# Shaping a minibinder against a Hyphomicrobiales phosphohydrolase

The target is a metal-dependent phosphohydrolase from Hyphomicrobiales, possibly just one domain of the protein. The site is mostly helical: a hydrophobic stretch bordered by glutamates and basic residues.

Target sequence: KTGRPYIEHLRRVADAVETLDEKTVAHLHDVVEKGDGWTLERLQGAGFSQAVVAAVDALTRRMDESEEGFLCRAASNELALPVKIADLRDNLWQA

Starting minibinder, 92 residues long: MLTKMERLEKQFEEFLLSRYERARELGLSGINEDAREYIMLEAFRLKRVDKERAKRLLKRYIKYFKKLAKEGDEAAAALLEILRRVYERVSQ

Computed backbone of the complex, before any changes:
Amino acid sequence: KTGRPYIEHLRRVADAVETLDEKTVAHLHDVVEKGDGWTLERLQGAGFSQAVVAAVDALTRRMDESEEGFLCRAASNELALPVKIADLRDNLWQA
Amino acid sequence: MLTKMERLEKQFEEFLLSRYERARELGLSGINEDAREYIMLEAFRLKRVDKERAKRLLKRYIKYFKKLAKEGDEAAAALLEILRRVYERVSQ
Repeated sequence: KTGRPYIEHLRRVADAVETLDEKTVAHLHDVVEKGDGWTLERLQGAGFSQAVVAAVDALTRRMDESEEGFLCRAASNELALPVKIADLRDNLWQA
Repeated sequence: MLTKMERLEKQFEEFLLSRYERARELGLSGINEDAREYIMLEAFRLKRVDKERAKRLLKRYIKYFKKLAKEGDEAAAALLEILRRVYERVSQ
């Protein structure tokens, strides 16, 4: 799920949202789940705001979390919500 | 000009009905996990703006698809199941 098609997916999701914080979250939304050593702590250490890091957290499914629990958590974060919606819309467009 | 709530309602309705029409034409593959998640998240977005109005919109479409499902419409039955669950979550 990496490479040029994945980078283009991230760009489309970022283009579909409005604010700089939302676009930043869009570029980062899978990084913890996919990343080689990327953690929420590492994102904070890289200088991303706490708001951005919290939104990435809200978009990162936890091991024992049900799908609906994850969706509710994402929906509760103001930055995460529009990013998740844009992500799903992009997936549906490619179907 | 549309208000924020009116714009979000239109987006929700357009998506919901387009997925219904797609499923009627091409089969239930268009009512997949991503579509279910999208409907849930859009409904939560509506809830954040006006919870009671969001609930009324959901009830309207629940009634609409319930009638169609009783007549054997499989696409309507699939959307009805999603909307009932979404209504429960929005009501909390």

The binder lays helix 2 across the site, with helices 1 and 4 reaching its edges. Each step mutates the incumbent, the best design so far, and is compared with it. All structures and outcomes here are predictions, with no affinity measurements behind them.

## Helix 2 and its neighbours

What does Met40Phe do in the middle of helix 2? It comes out ahead in the prediction and becomes the incumbent. Methionine touched only the target's Glu68, while the ring also reaches Leu71 and Cys72. That broader coverage seems to outweigh a lost salt bridge between binder Arg36 and target Glu68.

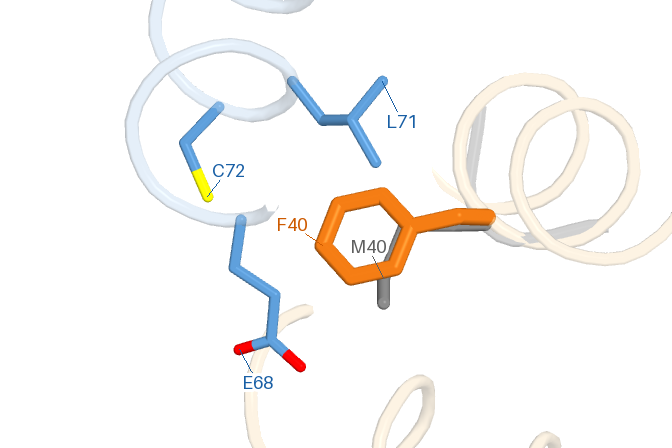
Met40Phe beside target Glu68, Leu71 and Cys72, with the old side chain gray, the new one orange and the target's residues blue. These views use one predicted model apiece and draw its polar contacts as dashes; the text goes by what most predictions agree on, which may be fewer bonds.

How do Arg36Glu, Phe40Leu and Glu42Lys fare together? They come out far behind, and the binder can no longer be placed reliably. Arg36 had paired with target Glu67, so repulsion is plausible, but with the ring removed and another charge reversed, the cause is unclear.

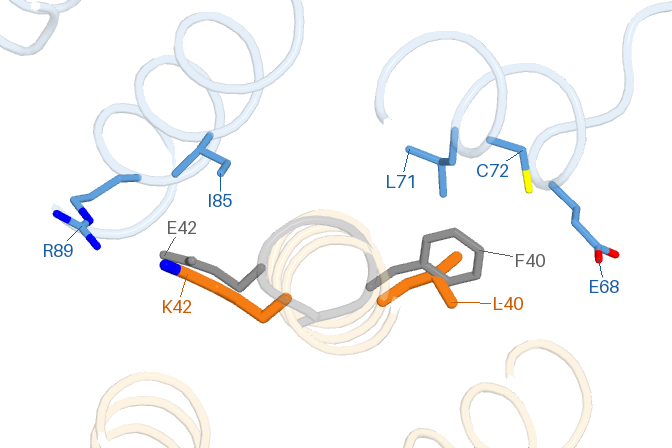
Phe40Leu and Glu42Lys with target Glu68, Leu71, Cys72, Ile85 and Arg89.

Does the extra reach of Asp34Glu matter? The prediction stays level, and Asp34 remains. Glutamate keeps the contacts with target Leu88 and Leu92 and adds a hydrogen bond to Asn91, which may be worth little where water can compete.

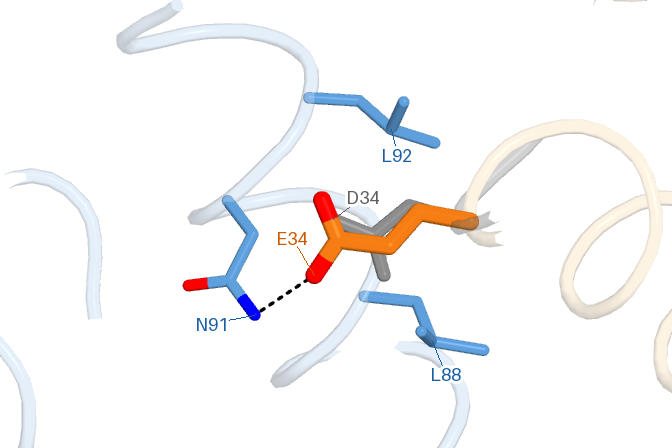
Asp34Glu near target Leu88, Asn91 and Leu92.

What about Phe15Tyr and Arg19Glu in helix 1, with Arg85Glu in helix 4? The trio comes out far behind. Tyrosine still rests on target Leu92, and position 19 gives up only a glancing contact. Position 85, however, trades a salt bridge with target Glu68 for like charges side by side, and nearby contacts with Glu67 and Glu68 disappear. That reversal is the likeliest cause, though it is not isolated.

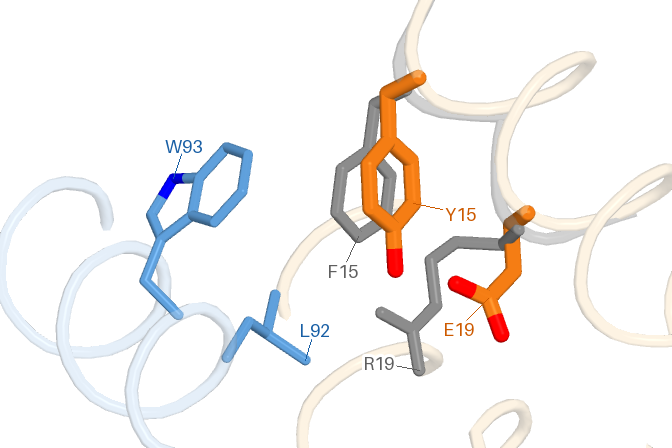
Phe15Tyr and Arg19Glu near target Leu92 and Trp93.

## The face toward Leu71 and Ile85

What happens with Phe40Leu alone? It falls far behind in the prediction. Leucine keeps target Leu71 but loses Glu68 and Cys72, and binder Glu37 slips away from Glu67. Being hydrophobic is apparently not enough here, and this mutation could explain much of the earlier triple's setback.

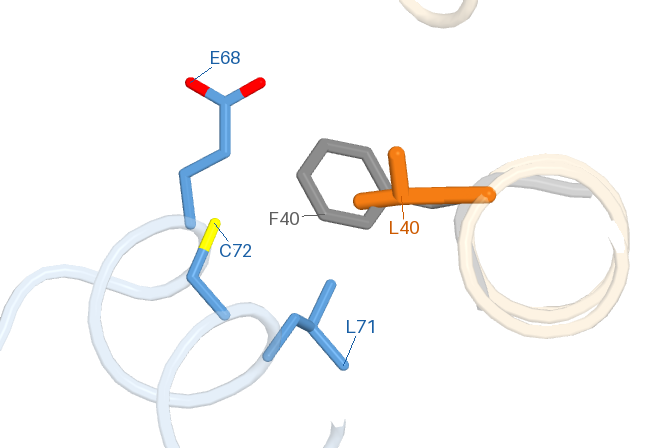
Phe40Leu with target Glu68, Leu71 and Cys72.

And Leu41Ile, one position along? It comes out about even, so leucine stays. Isoleucine still meets target Leu71, Lys84 and Ile85, exchanging Leu81 for Leu88. Salt bridges form elsewhere while some packing is lost, including binder Phe40 against Cys72, and the effects may cancel.

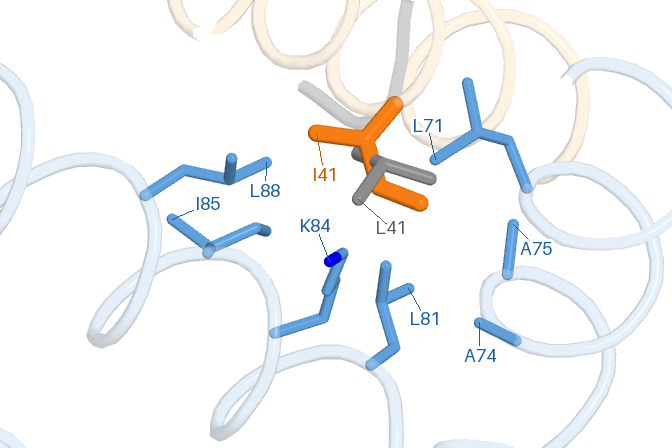
Leu41Ile among target Leu71, Ala74, Ala75, Leu81, Lys84, Ile85 and Leu88.

Where do Glu42Ile and Arg85Asn leave the design? Behind the incumbent in the prediction. Isoleucine touches target Ile85, as glutamate did, but the short, neutral asparagine loses the salt bridge to Glu68. Binder Glu37 and Phe40 also shed contacts with the target's glutamates. As with Arg85Glu, this suggests that the arginine steadies that edge.

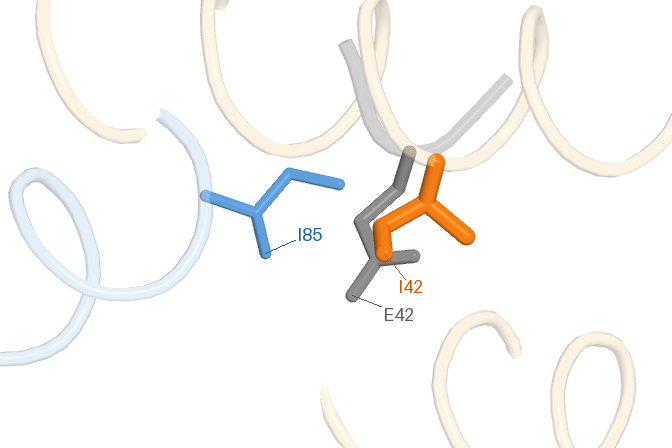
Glu42Ile beside target Ile85.

How does Phe15Lys with Phe40Val compare? The pair comes out far behind. Lysine leaves target Leu92, and valine, like leucine before it, reaches only Leu71. A new hydrogen bond from binder Arg22 to the backbone of target Ala95 does not make up the difference. Either lost ring could contribute.

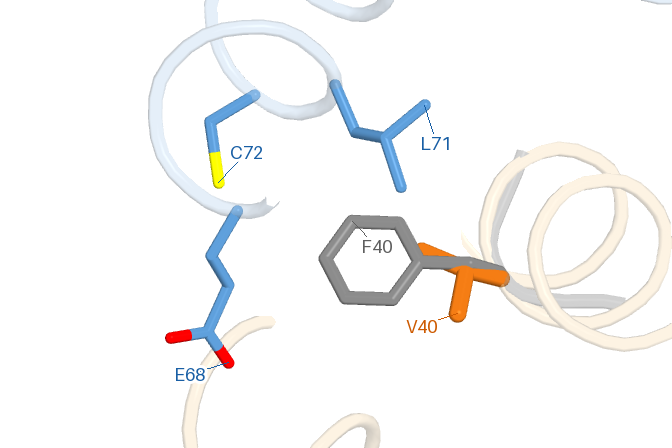
Phe40Val with target Glu68, Leu71 and Cys72.

What comes of Glu14Asp, Glu37Gln and Glu42Met? They come out ahead in the prediction, and all three are carried forward. Glu37 held a negative charge near target Glu67. Glutamine hydrogen-bonds to that residue instead, while staying against Leu71 and Leu88. Methionine keeps the contact with target Ile85, and position 14 has no lasting contact either way. Relieved repulsion is an appealing explanation, but the credit is shared.

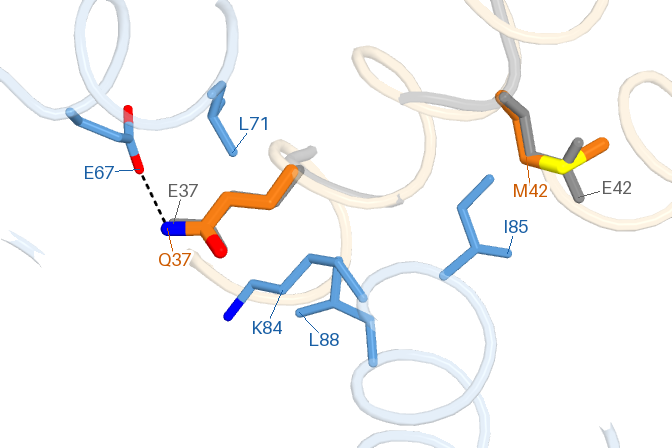
Glu37Gln and Glu42Met with target Glu67, Leu71, Lys84, Ile85 and Leu88.

## The flanks of the site

What do Arg19Pro and Phe44Val change? The design comes out behind. Phenylalanine lay against target Ala75, which valine only grazes. Proline loses a faint contact with Leu92 and may strain helix 1. Both could matter, even though binder Phe15 and Ala35 pick up contacts.

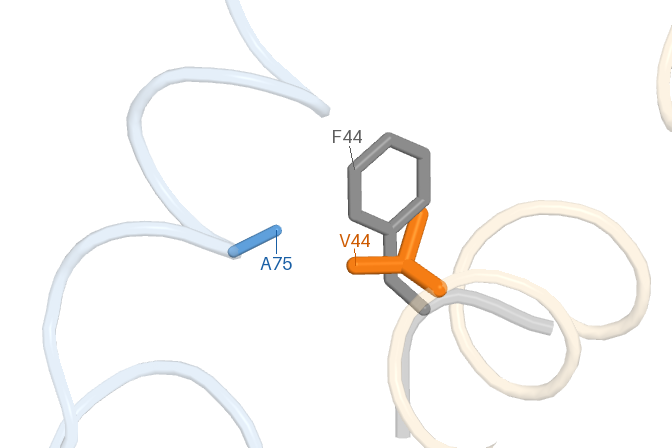
Phe44Val beside target Ala75.

Does Gln11Trp make a difference in helix 1? The prediction is essentially unchanged, and glutamine stays. Both side chains merely brush the target's Arg89, so the added bulk seems to find little to rest on.

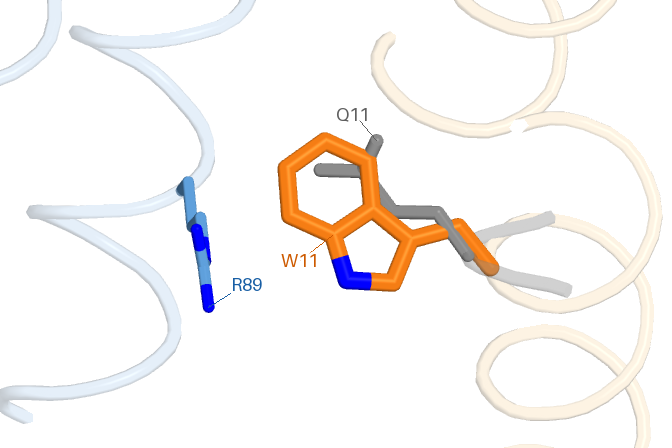
Gln11Trp near target Arg89.

## The middle and far end of helix 2

What if Phe40Tyr and Leu41Phe arrive together? They come out behind in the prediction. The new ring at 41 extends to target Ala74 and Ala75, but tyrosine at 40 keeps only Leu71, losing Glu68 and Cys72. The larger side chains may shift how the helix sits. Touching more of the target at one position does not guarantee a better design.

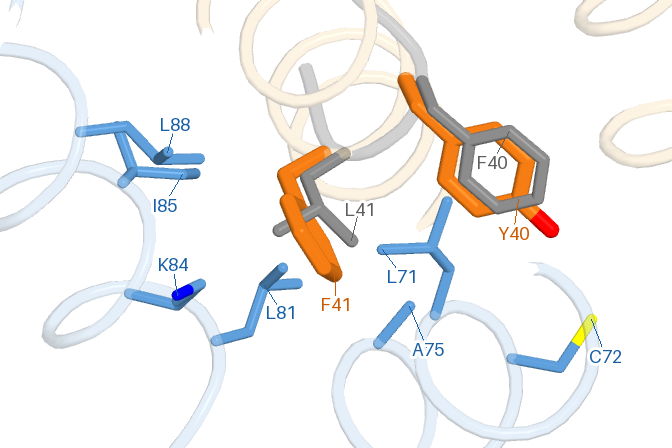
Leu41Phe and Phe40Tyr with target Leu71, Cys72, Ala75, Leu81, Lys84, Ile85 and Leu88.

How does the polar set Phe40Arg, Phe44His and Arg45Glu do? It comes out far behind. Arginine at 40 forms a salt bridge with target Glu68 but abandons Leu71 and Cys72, while binder Arg85 loses its own bridge to Glu68. Histidine adds a hydrogen bond to the backbone of target Ala75, and Glu45 only skims Leu81 and Ile85. The new polar contacts seem a poor exchange for the lost packing.

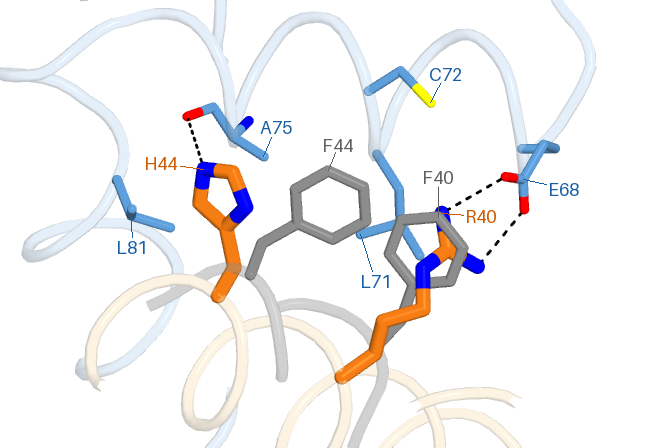
Phe40Arg and Phe44His with target Glu68, Leu71, Cys72, Ala75 and Leu81.

What about Leu41Lys on its own? It lands far behind, with no dependable binding arrangement predicted. Leucine sat among target Leu71, Leu81, Ile85 and Lys84. Lysine would bring a charge into that largely oily hollow, next to another positive residue, which probably explains the result.

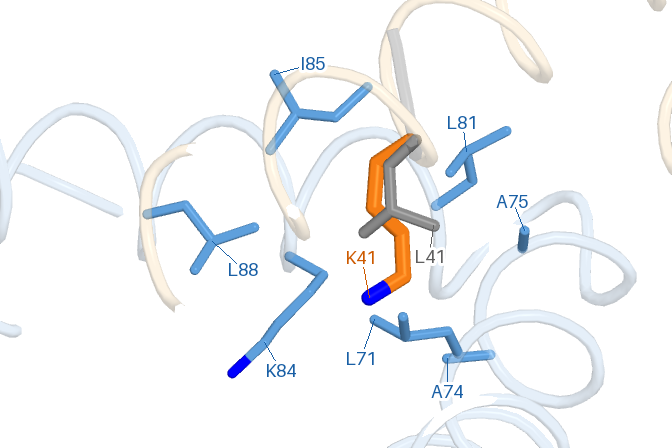
Leu41Lys among target Leu71, Ala74, Ala75, Leu81, Lys84, Ile85 and Leu88.

## Around the charged borders

What follows from Gln11Glu and Glu33Arg? The pair comes out ahead in the prediction and becomes the incumbent. Glu11 turns a marginal contact with target Arg89 into a salt bridge. At 33, a like-charge encounter with target Glu67 becomes another salt bridge, although the arginine now lies near the target's positive Arg61. Binder Tyr38 also gains a hydrogen bond to target Arg89 and Phe44 reaches Cys72, while Met42 leaves Ile85. Better charge matching fits the result, though neither mutation is tested alone.

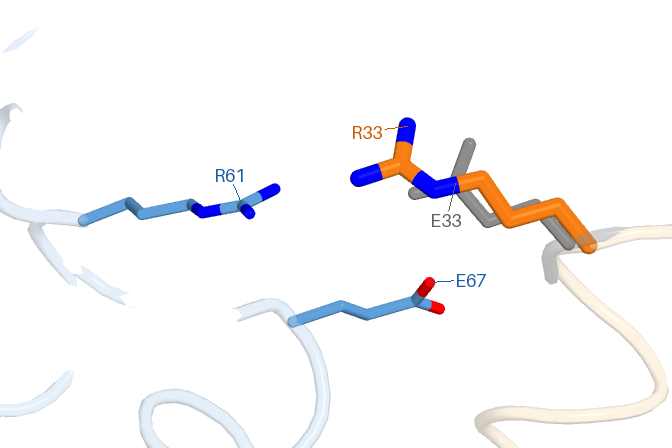
Glu33Arg with target Arg61 and Glu67.

Do Arg19Tyr and Tyr38Phe shift the balance? They come out level and are not kept. Position 19 loses its slight touch on target Leu92. Phenylalanine at 38 drops the hydrogen bond to target Arg89 but still covers Ile85, Leu88, Arg89 and Leu92, suggesting that the ring matters more than the hydroxyl.

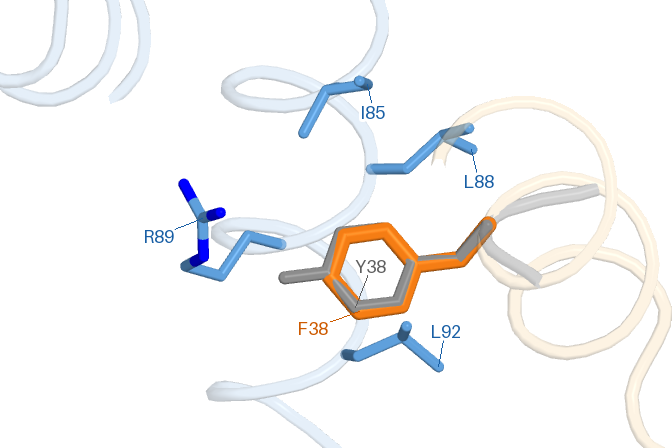
Tyr38Phe against target Ile85, Leu88, Arg89 and Leu92.

And Phe44Trp, Arg45Phe and the binder's Arg89Leu? The prediction barely moves, so the incumbent stands. Tryptophan keeps target Ala75 but loses Cys72, while Phe45 adds Leu81 to its contact with Ile85. Leucine at 89 still touches target Glu68, without the salt bridge or the Cys72 contact. Gains and losses may offset each other.

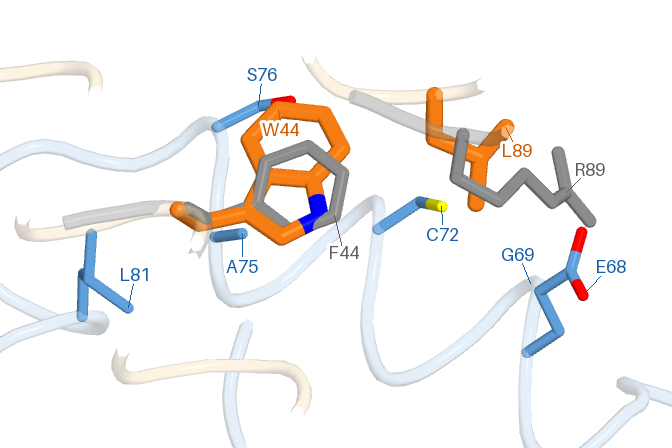
Phe44Trp and Arg89Leu with target Glu68, Gly69, Cys72, Ala75, Ser76 and Leu81.

## What this target wants

The best design carries Gln11Glu, Glu14Asp, Glu33Arg, Glu37Gln, Met40Phe and Glu42Met. It comes out far ahead of the start in the prediction, with a confidently modelled interface.

Final sequence: MLTKMERLEKEFEDFLLSRYERARELGLSGINRDARQYIFLMAFRLKRVDKERAKRLLKRYIKYFKKLAKEGDEAAAALLEILRRVYERVSQ

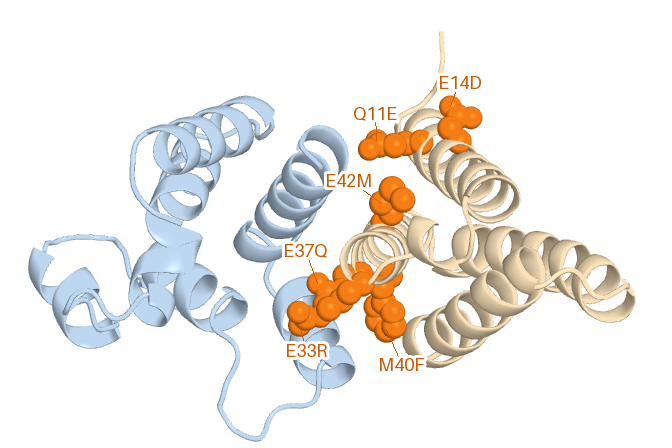
The final complex, with the target pale blue, the binder pale orange and side chains that differ from the start as orange spheres.

The predictions favor a hydrophobic face on helix 2. The clearest preference is phenylalanine at binder position 40, spanning target Glu68, Leu71 and Cys72. Position 41 suits leucine or isoleucine. Aromatic rings at 38 and 44 cover the surfaces around target Leu88 and Ala75, and binder Phe15 rests on Leu92.

At the borders, the predictions favor complementary charge, though this evidence comes from combined mutations. Binder Arg33, Arg36 and neutral Gln37 face target Glu67, binder Arg85 pairs with Glu68, and binder Glu11 meets target Arg89. The binder's own Arg89 appears more replaceable.

The predictions argue against small or charged side chains at 40, lysine at 41, and acidic residues facing the target's glutamates. Extra bulk or an added hydrogen bond at the margins brings no evident predicted gain.